Editing a minibinder against a bacterial DUF1722 protein

The target was a bacterial DUF1722 domain-containing protein, or possibly one domain of it. Its binding site lay across helices, where lysines and an arginine mixed with tyrosines and other polar residues.

Target sequence: MNDNKKISQKLWAQNKYLVLSKSQKIYKDIRALLKKEDIAPDEVQLLIDQAIKLEENPKEVINSLQHIWGYFKNCAEKNAKEKFLNMIELYKYGKINKKEILIYLLTLLKKYPNKYLEDSNIFKEEEN

The starting minibinder, 80 residues long: SLVADIARELFEDYFFINAALDFLEFMREARAAGDTRSEEELFQALLKEFDGHDQERIIQSFKEYPKEFEIIRALFEQYQ

All structures here were modeled, so every effect on binding is a prediction rather than a measurement. Each design was compared with the working design, the best one up to that point.

The first design changed binder Glu64 to Pro and ranked worse. The glutamate, in helix 4, had formed a salt bridge with target Lys73, whereas proline made no lasting contact. Losing that charge pair probably mattered, and proline can also disturb a helix.

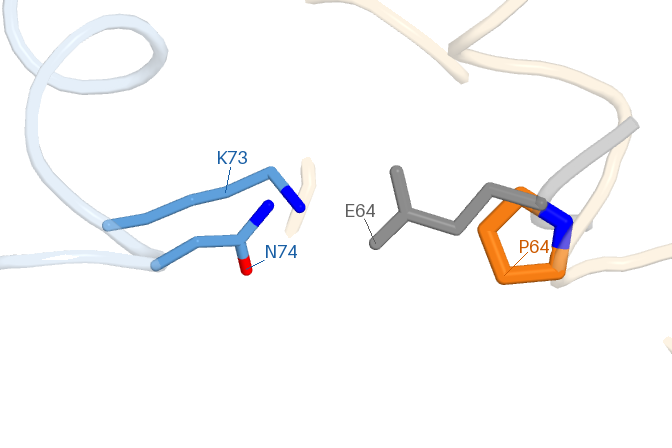
Binder Glu64 to Pro, with the old side chain gray, the new one orange, and target Lys73 and Asn74 blue. These views use one predicted model apiece and draw its polar contacts as dashes; the description keeps to bonds found in a majority of the models.

Changing Glu64 to Arg was also predicted to bind worse. Arginine gained a hydrogen bond to target Asn74 but put a positive charge beside Lys73. Together with the proline result, this suggested that the negative charge itself was useful.

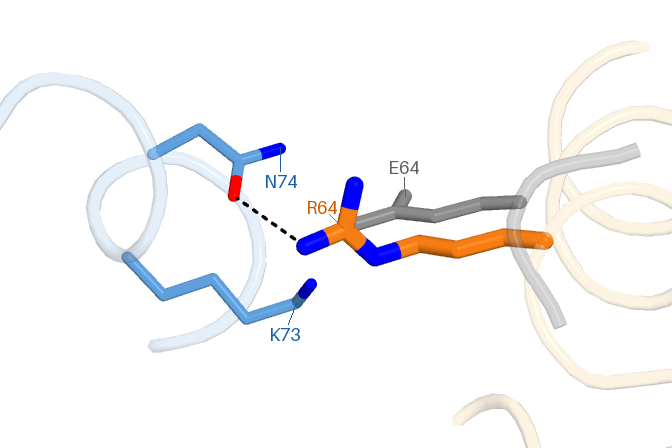
Binder Glu64 to Arg beside target Lys73 and Asn74.

In the loop before helix 2, Asp13 to Ile ranked far lower. Aspartate had rested against target Lys73 and paired with its charge, a pairing that isoleucine cannot offer. The edited binder could not be placed reliably, so its contacts remained unknown.

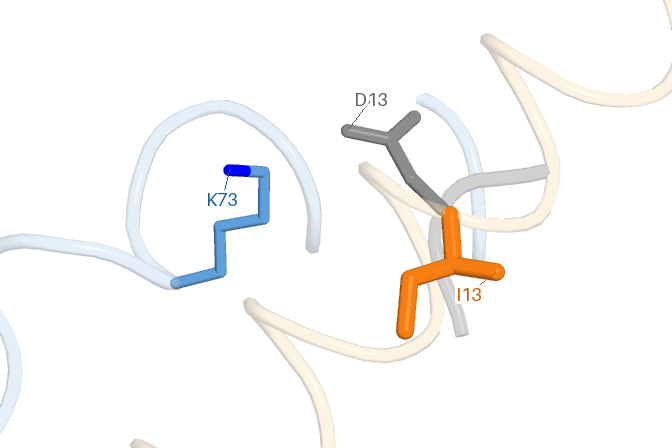
Binder Asp13 to Ile, overlaid on the earlier pose, with target Lys73.

A design combining Tyr14 to Phe and Phe15 to Ile, both in helix 2, was predicted to bind far worse. Tyr14 had touched target Asn63 and Gln66, and Phe14 kept only Gln66. Ile15 preserved the contact with target His67 and added Gly70. This design could not separate the two edits' effects.

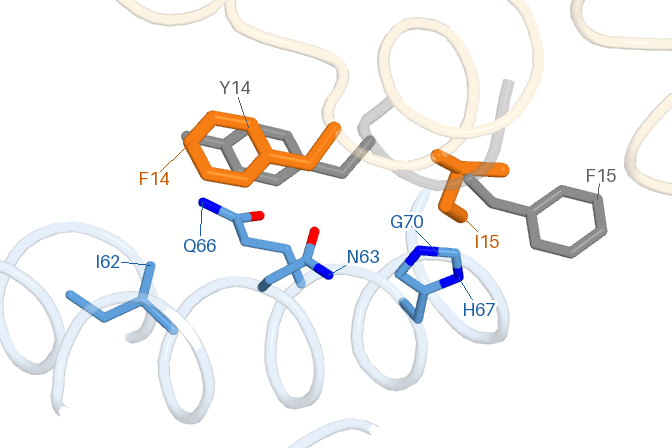
Binder Tyr14 to Phe and Phe15 to Ile among target Asn63, Gln66, His67 and Gly70.

Phe50 to Trp, in the loop before helix 4, was predicted to be damaging. Phenylalanine had lain against target Arg31, but the larger ring only grazed it, suggesting a poorer fit. Elsewhere, the binder gained contacts with target Lys59 while its Glu12 and Asp13 lost their salt bridges.

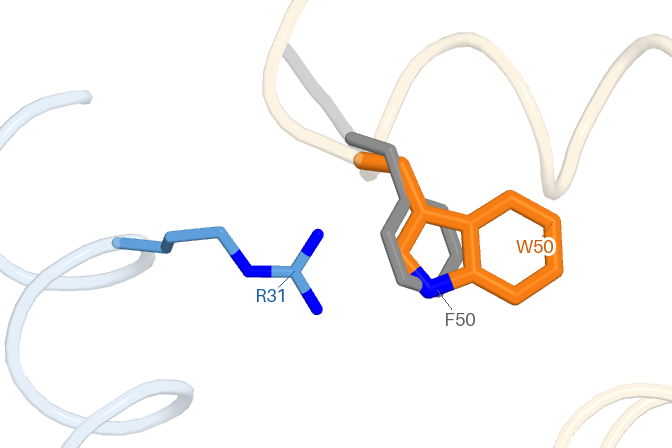
Binder Phe50 to Trp near target Arg31, with the old binder overlaid on the new pose.

With Asp22 to Glu in helix 2, the binder ranked better. Aspartate had formed salt bridges with target Lys28 and Arg31, and glutamate kept only the one to Arg31. The longer side chain may have reached it more comfortably, but the contacts alone did not explain the gain. Glu22 entered the working design.

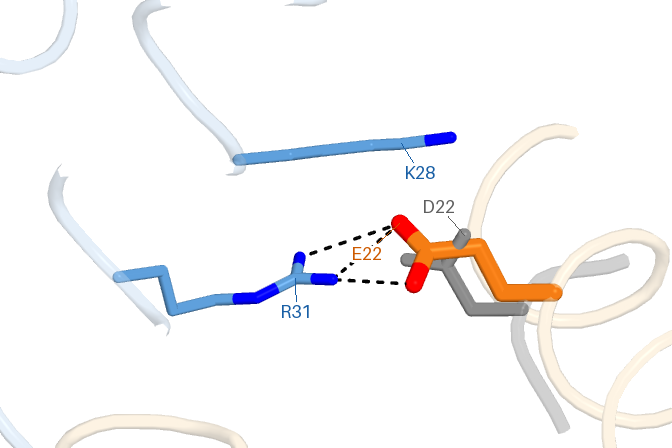
Binder Asp22 to Glu with target Lys28 and Arg31.

Pairing Phe15 to Leu with Phe50 to His gave a design that ranked lower. Leu15 still touched target His67 and added packing and a backbone hydrogen bond with Gln66. His50 stayed against target Arg31 and hydrogen bonded to it. Losses elsewhere, including binder Glu12's salt bridge to target Lys81, may have outweighed these additions.

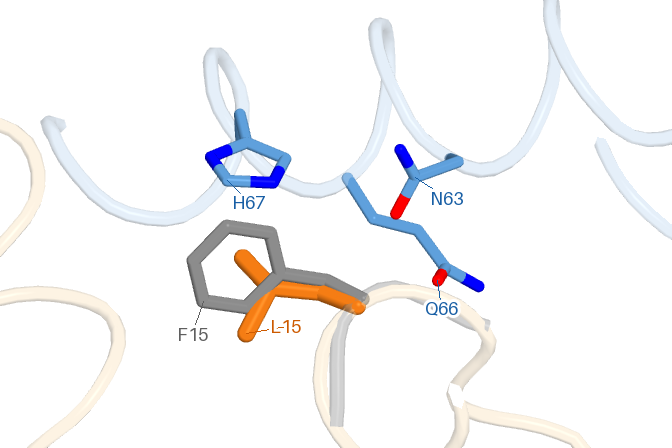
Binder Phe15 to Leu, overlaid in the new pose, with target Asn63, Gln66 and His67.

Asp13 to Pro was predicted to bind worse. Proline gave up the packing and salt bridge with target Lys73 and found no stable substitute. Both uncharged replacements had now fared poorly, consistent with a preference for an acid here.

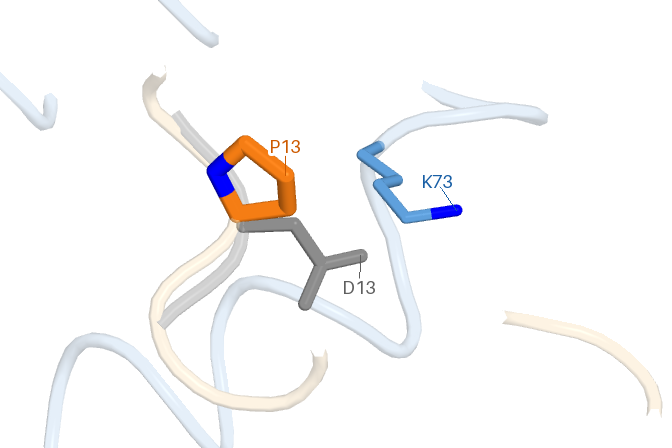
Binder Asp13 to Pro beside target Lys73.

The next design returned Glu22 to Asp and changed Glu49 to Ser in helix 3, and it ranked worse. Asp22 paired with target Lys35 as well as Arg31. Ser49 still touched Lys35 but traded the salt bridge there for hydrogen bonds to Arg31. The whole binder shifted, and its Asp51 lost a salt bridge to target Lys16. Either edit could have contributed.

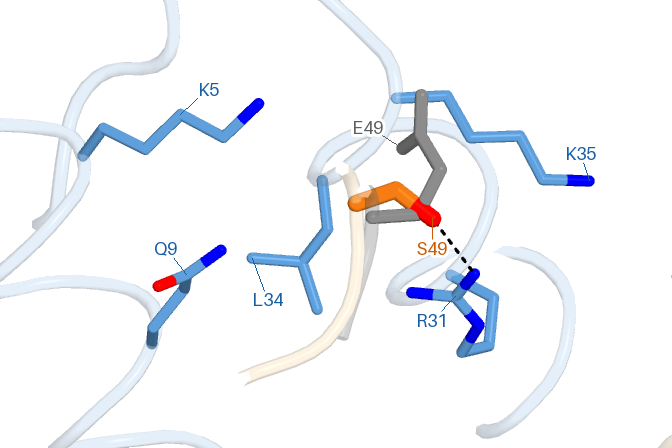
Binder Glu49 to Ser, overlaid in the new pose, with target Arg31, Leu34 and Lys35.

Glu64 to Pro, now made alongside Glu22, again ranked lower. As before, the salt bridge to target Lys73 disappeared with nothing steady in its place.

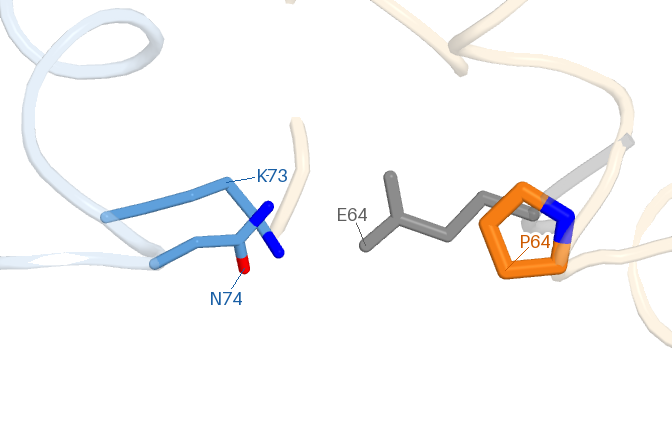
Binder Glu64 to Pro near target Lys73 and Asn74.

Leu24 to Asn, in helix 2, was predicted to be advantageous. Neither residue made sustained contact with the target, so the effect was presumably indirect. Binder Asp5 and Arg8 picked up target Lys59, and binder Glu12 exchanged its salt bridge with Lys81 for a backbone hydrogen bond to Gln66. Some packing by binder Asp13 and Tyr14 was lost. Asn24 was carried forward.

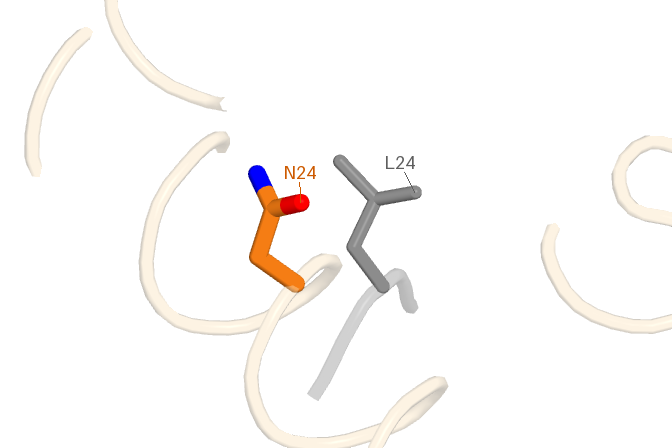
Binder Leu24 to Asn, with no target residue near enough to draw.

Together, Glu12 to Arg and Glu22 to Pro ranked far worse. Glu12, in a loop, had bonded through its backbone to target Gln66, while Glu22 had touched Lys28 and paired with Arg31. No dependable arrangement emerged for the new complex. Removing acids near a positive surface and putting proline in a helix were both plausible causes.

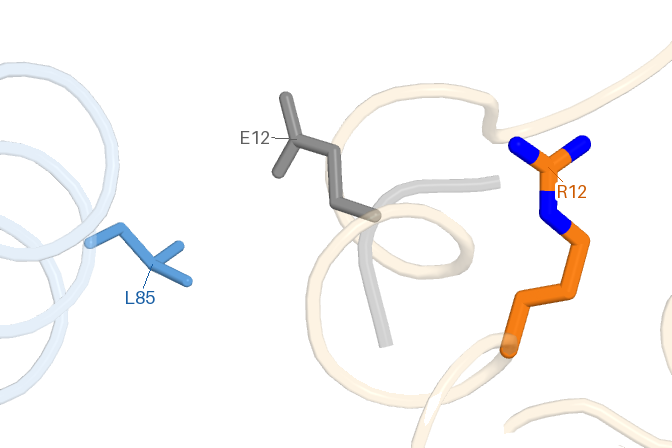
Binder Glu12 to Arg, overlaid on the earlier pose, with target Leu85.

Changing Glu12 to Pro was predicted to bind worse. The backbone hydrogen bond to target Gln66 vanished, and proline only brushed Gln66 and Lys81. Binder Arg8 and Tyr14 also came away from target Lys59, which may have added to the cost.

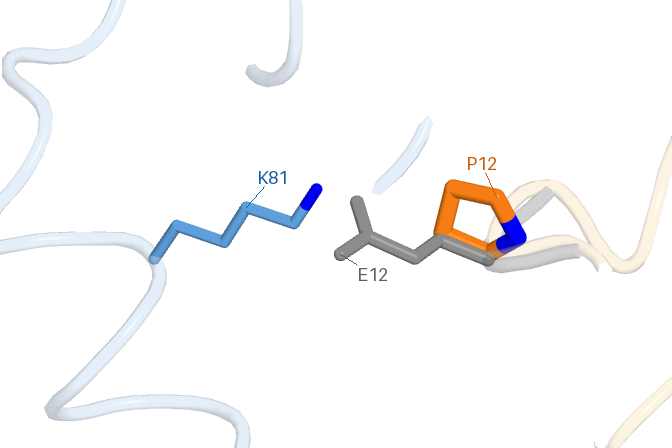
Binder Glu12 to Pro, overlaid in the new pose, with target Lys81.

Asn18 to Asp, in helix 2, was predicted to be tolerated, ranking about the same. Asparagine had touched target Gln24 and hydrogen bonded to Asn63, while aspartate did both with His67. With other contacts also reshuffled, the trade appeared even. The working design kept Asn18.

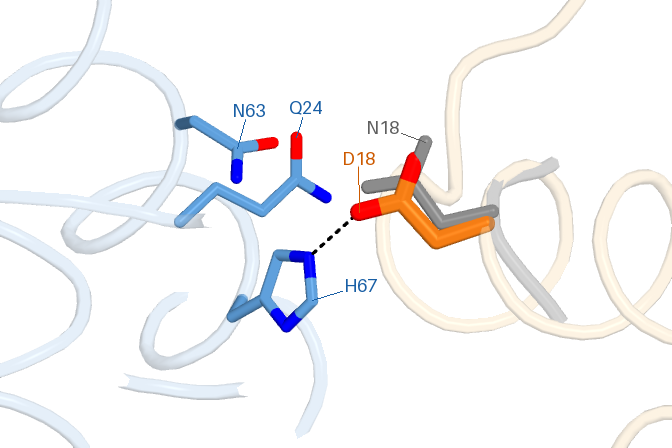
Binder Asn18 to Asp, overlaid in the new pose, with target Gln24, Asn63 and His67.

A design joining Arg8 to Tyr in helix 1 with Glu12 to Pro ranked higher. Arg8 had pressed a positive charge against target Lys59, and tyrosine kept the packing without that charge. This time Pro12 preserved the backbone hydrogen bond to target Gln66. Since Pro12 alone had ranked lower, Tyr8 seemed to make the difference, perhaps by relieving repulsion. Both edits were kept.

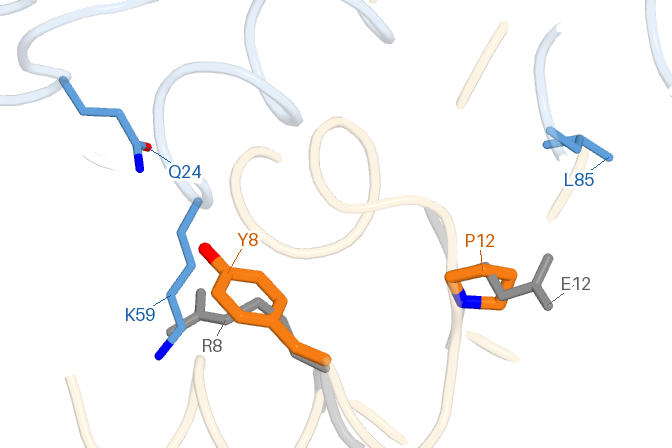
Binder Arg8 to Tyr and Glu12 to Pro with target Gln24, Lys59 and Leu85.

Tyr14 to Phe, now on its own, was predicted to bind far worse. Tyrosine had nestled among target Lys59, Ile62, Asn63 and Lys92, with a backbone hydrogen bond to Gln66. Phenylalanine lay against Gln66 and Leu85 instead, and binder Tyr8 and Phe15 lost contacts too. The hydroxyl may have helped seat the ring in these polar surroundings.

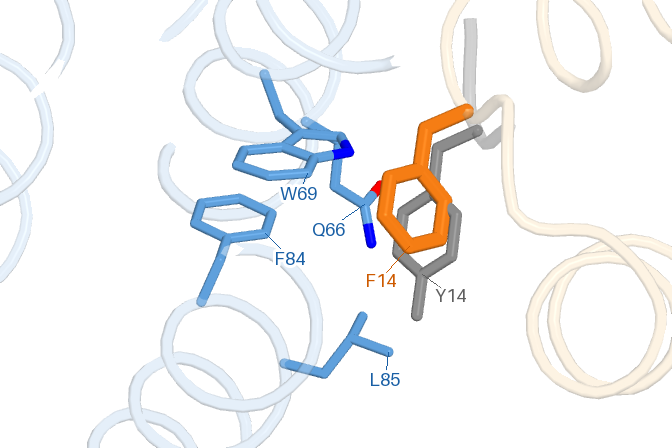
Binder Tyr14 to Phe, overlaid in the new pose, with target Gln66, Trp69, Phe84 and Leu85.

When Phe50 to Trp was repeated on this working design, it ranked far lower. Packing against target Arg31 again dwindled to a glancing touch, and helix 4 lost contacts with target Lys16, His67 and Gly70. New hydrogen bonds elsewhere apparently did not compensate.

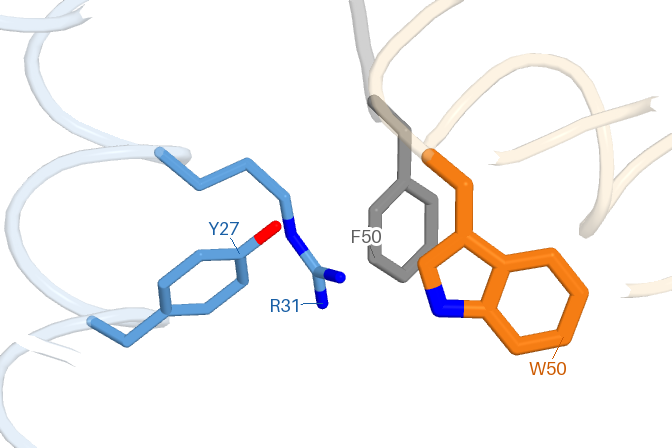
Binder Phe50 to Trp beside target Tyr27 and Arg31.

The best design overall carried Arg8 to Tyr, Glu12 to Pro, Asp22 to Glu and Leu24 to Asn. It ranked far better than the start, and its interface was predicted with confidence.

Final sequence: SLVADIAYELFPDYFFINAALEFNEFMREARAAGDTRSEEELFQALLKEFDGHDQERIIQSFKEYPKEFEIIRALFEQYQ

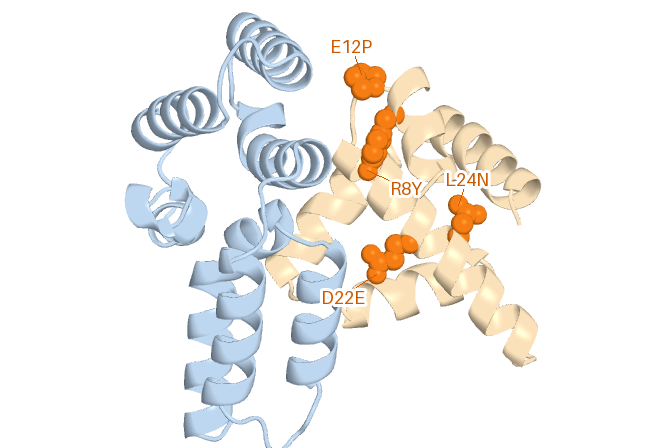
The final complex, with the target pale blue, the binder pale orange and the changed side chains as orange spheres.

For this target, the predictions favored acidic side chains facing its positive residues. In the final model, binder Asp5 met Lys59, Glu22 and Glu49 met Arg31, Asp51 and Asp54 met Lys16, and Glu64 met Lys73. Glutamate was preferred over aspartate at position 22, and aspartate over isoleucine or proline at 13. Binder helix 4 added further contacts through His53, Arg57 and Gln60, which were never edited.

The predictions also favored particular rings on the binder: Tyr8 against target Lys59, Tyr14 beside Ile62 and Asn63, and Phe50 on Arg31. Binder Phe15 covered Gln66 and His67, though it was never edited alone. Position 18 accepted asparagine or aspartate, position 24 preferred asparagine to leucine, and Pro12 was favored only alongside Tyr8. The edits to avoid were removing the acids at 13 or 64, placing positive charge beside target Lys73, dropping Tyr14's hydroxyl and enlarging Phe50 to tryptophan.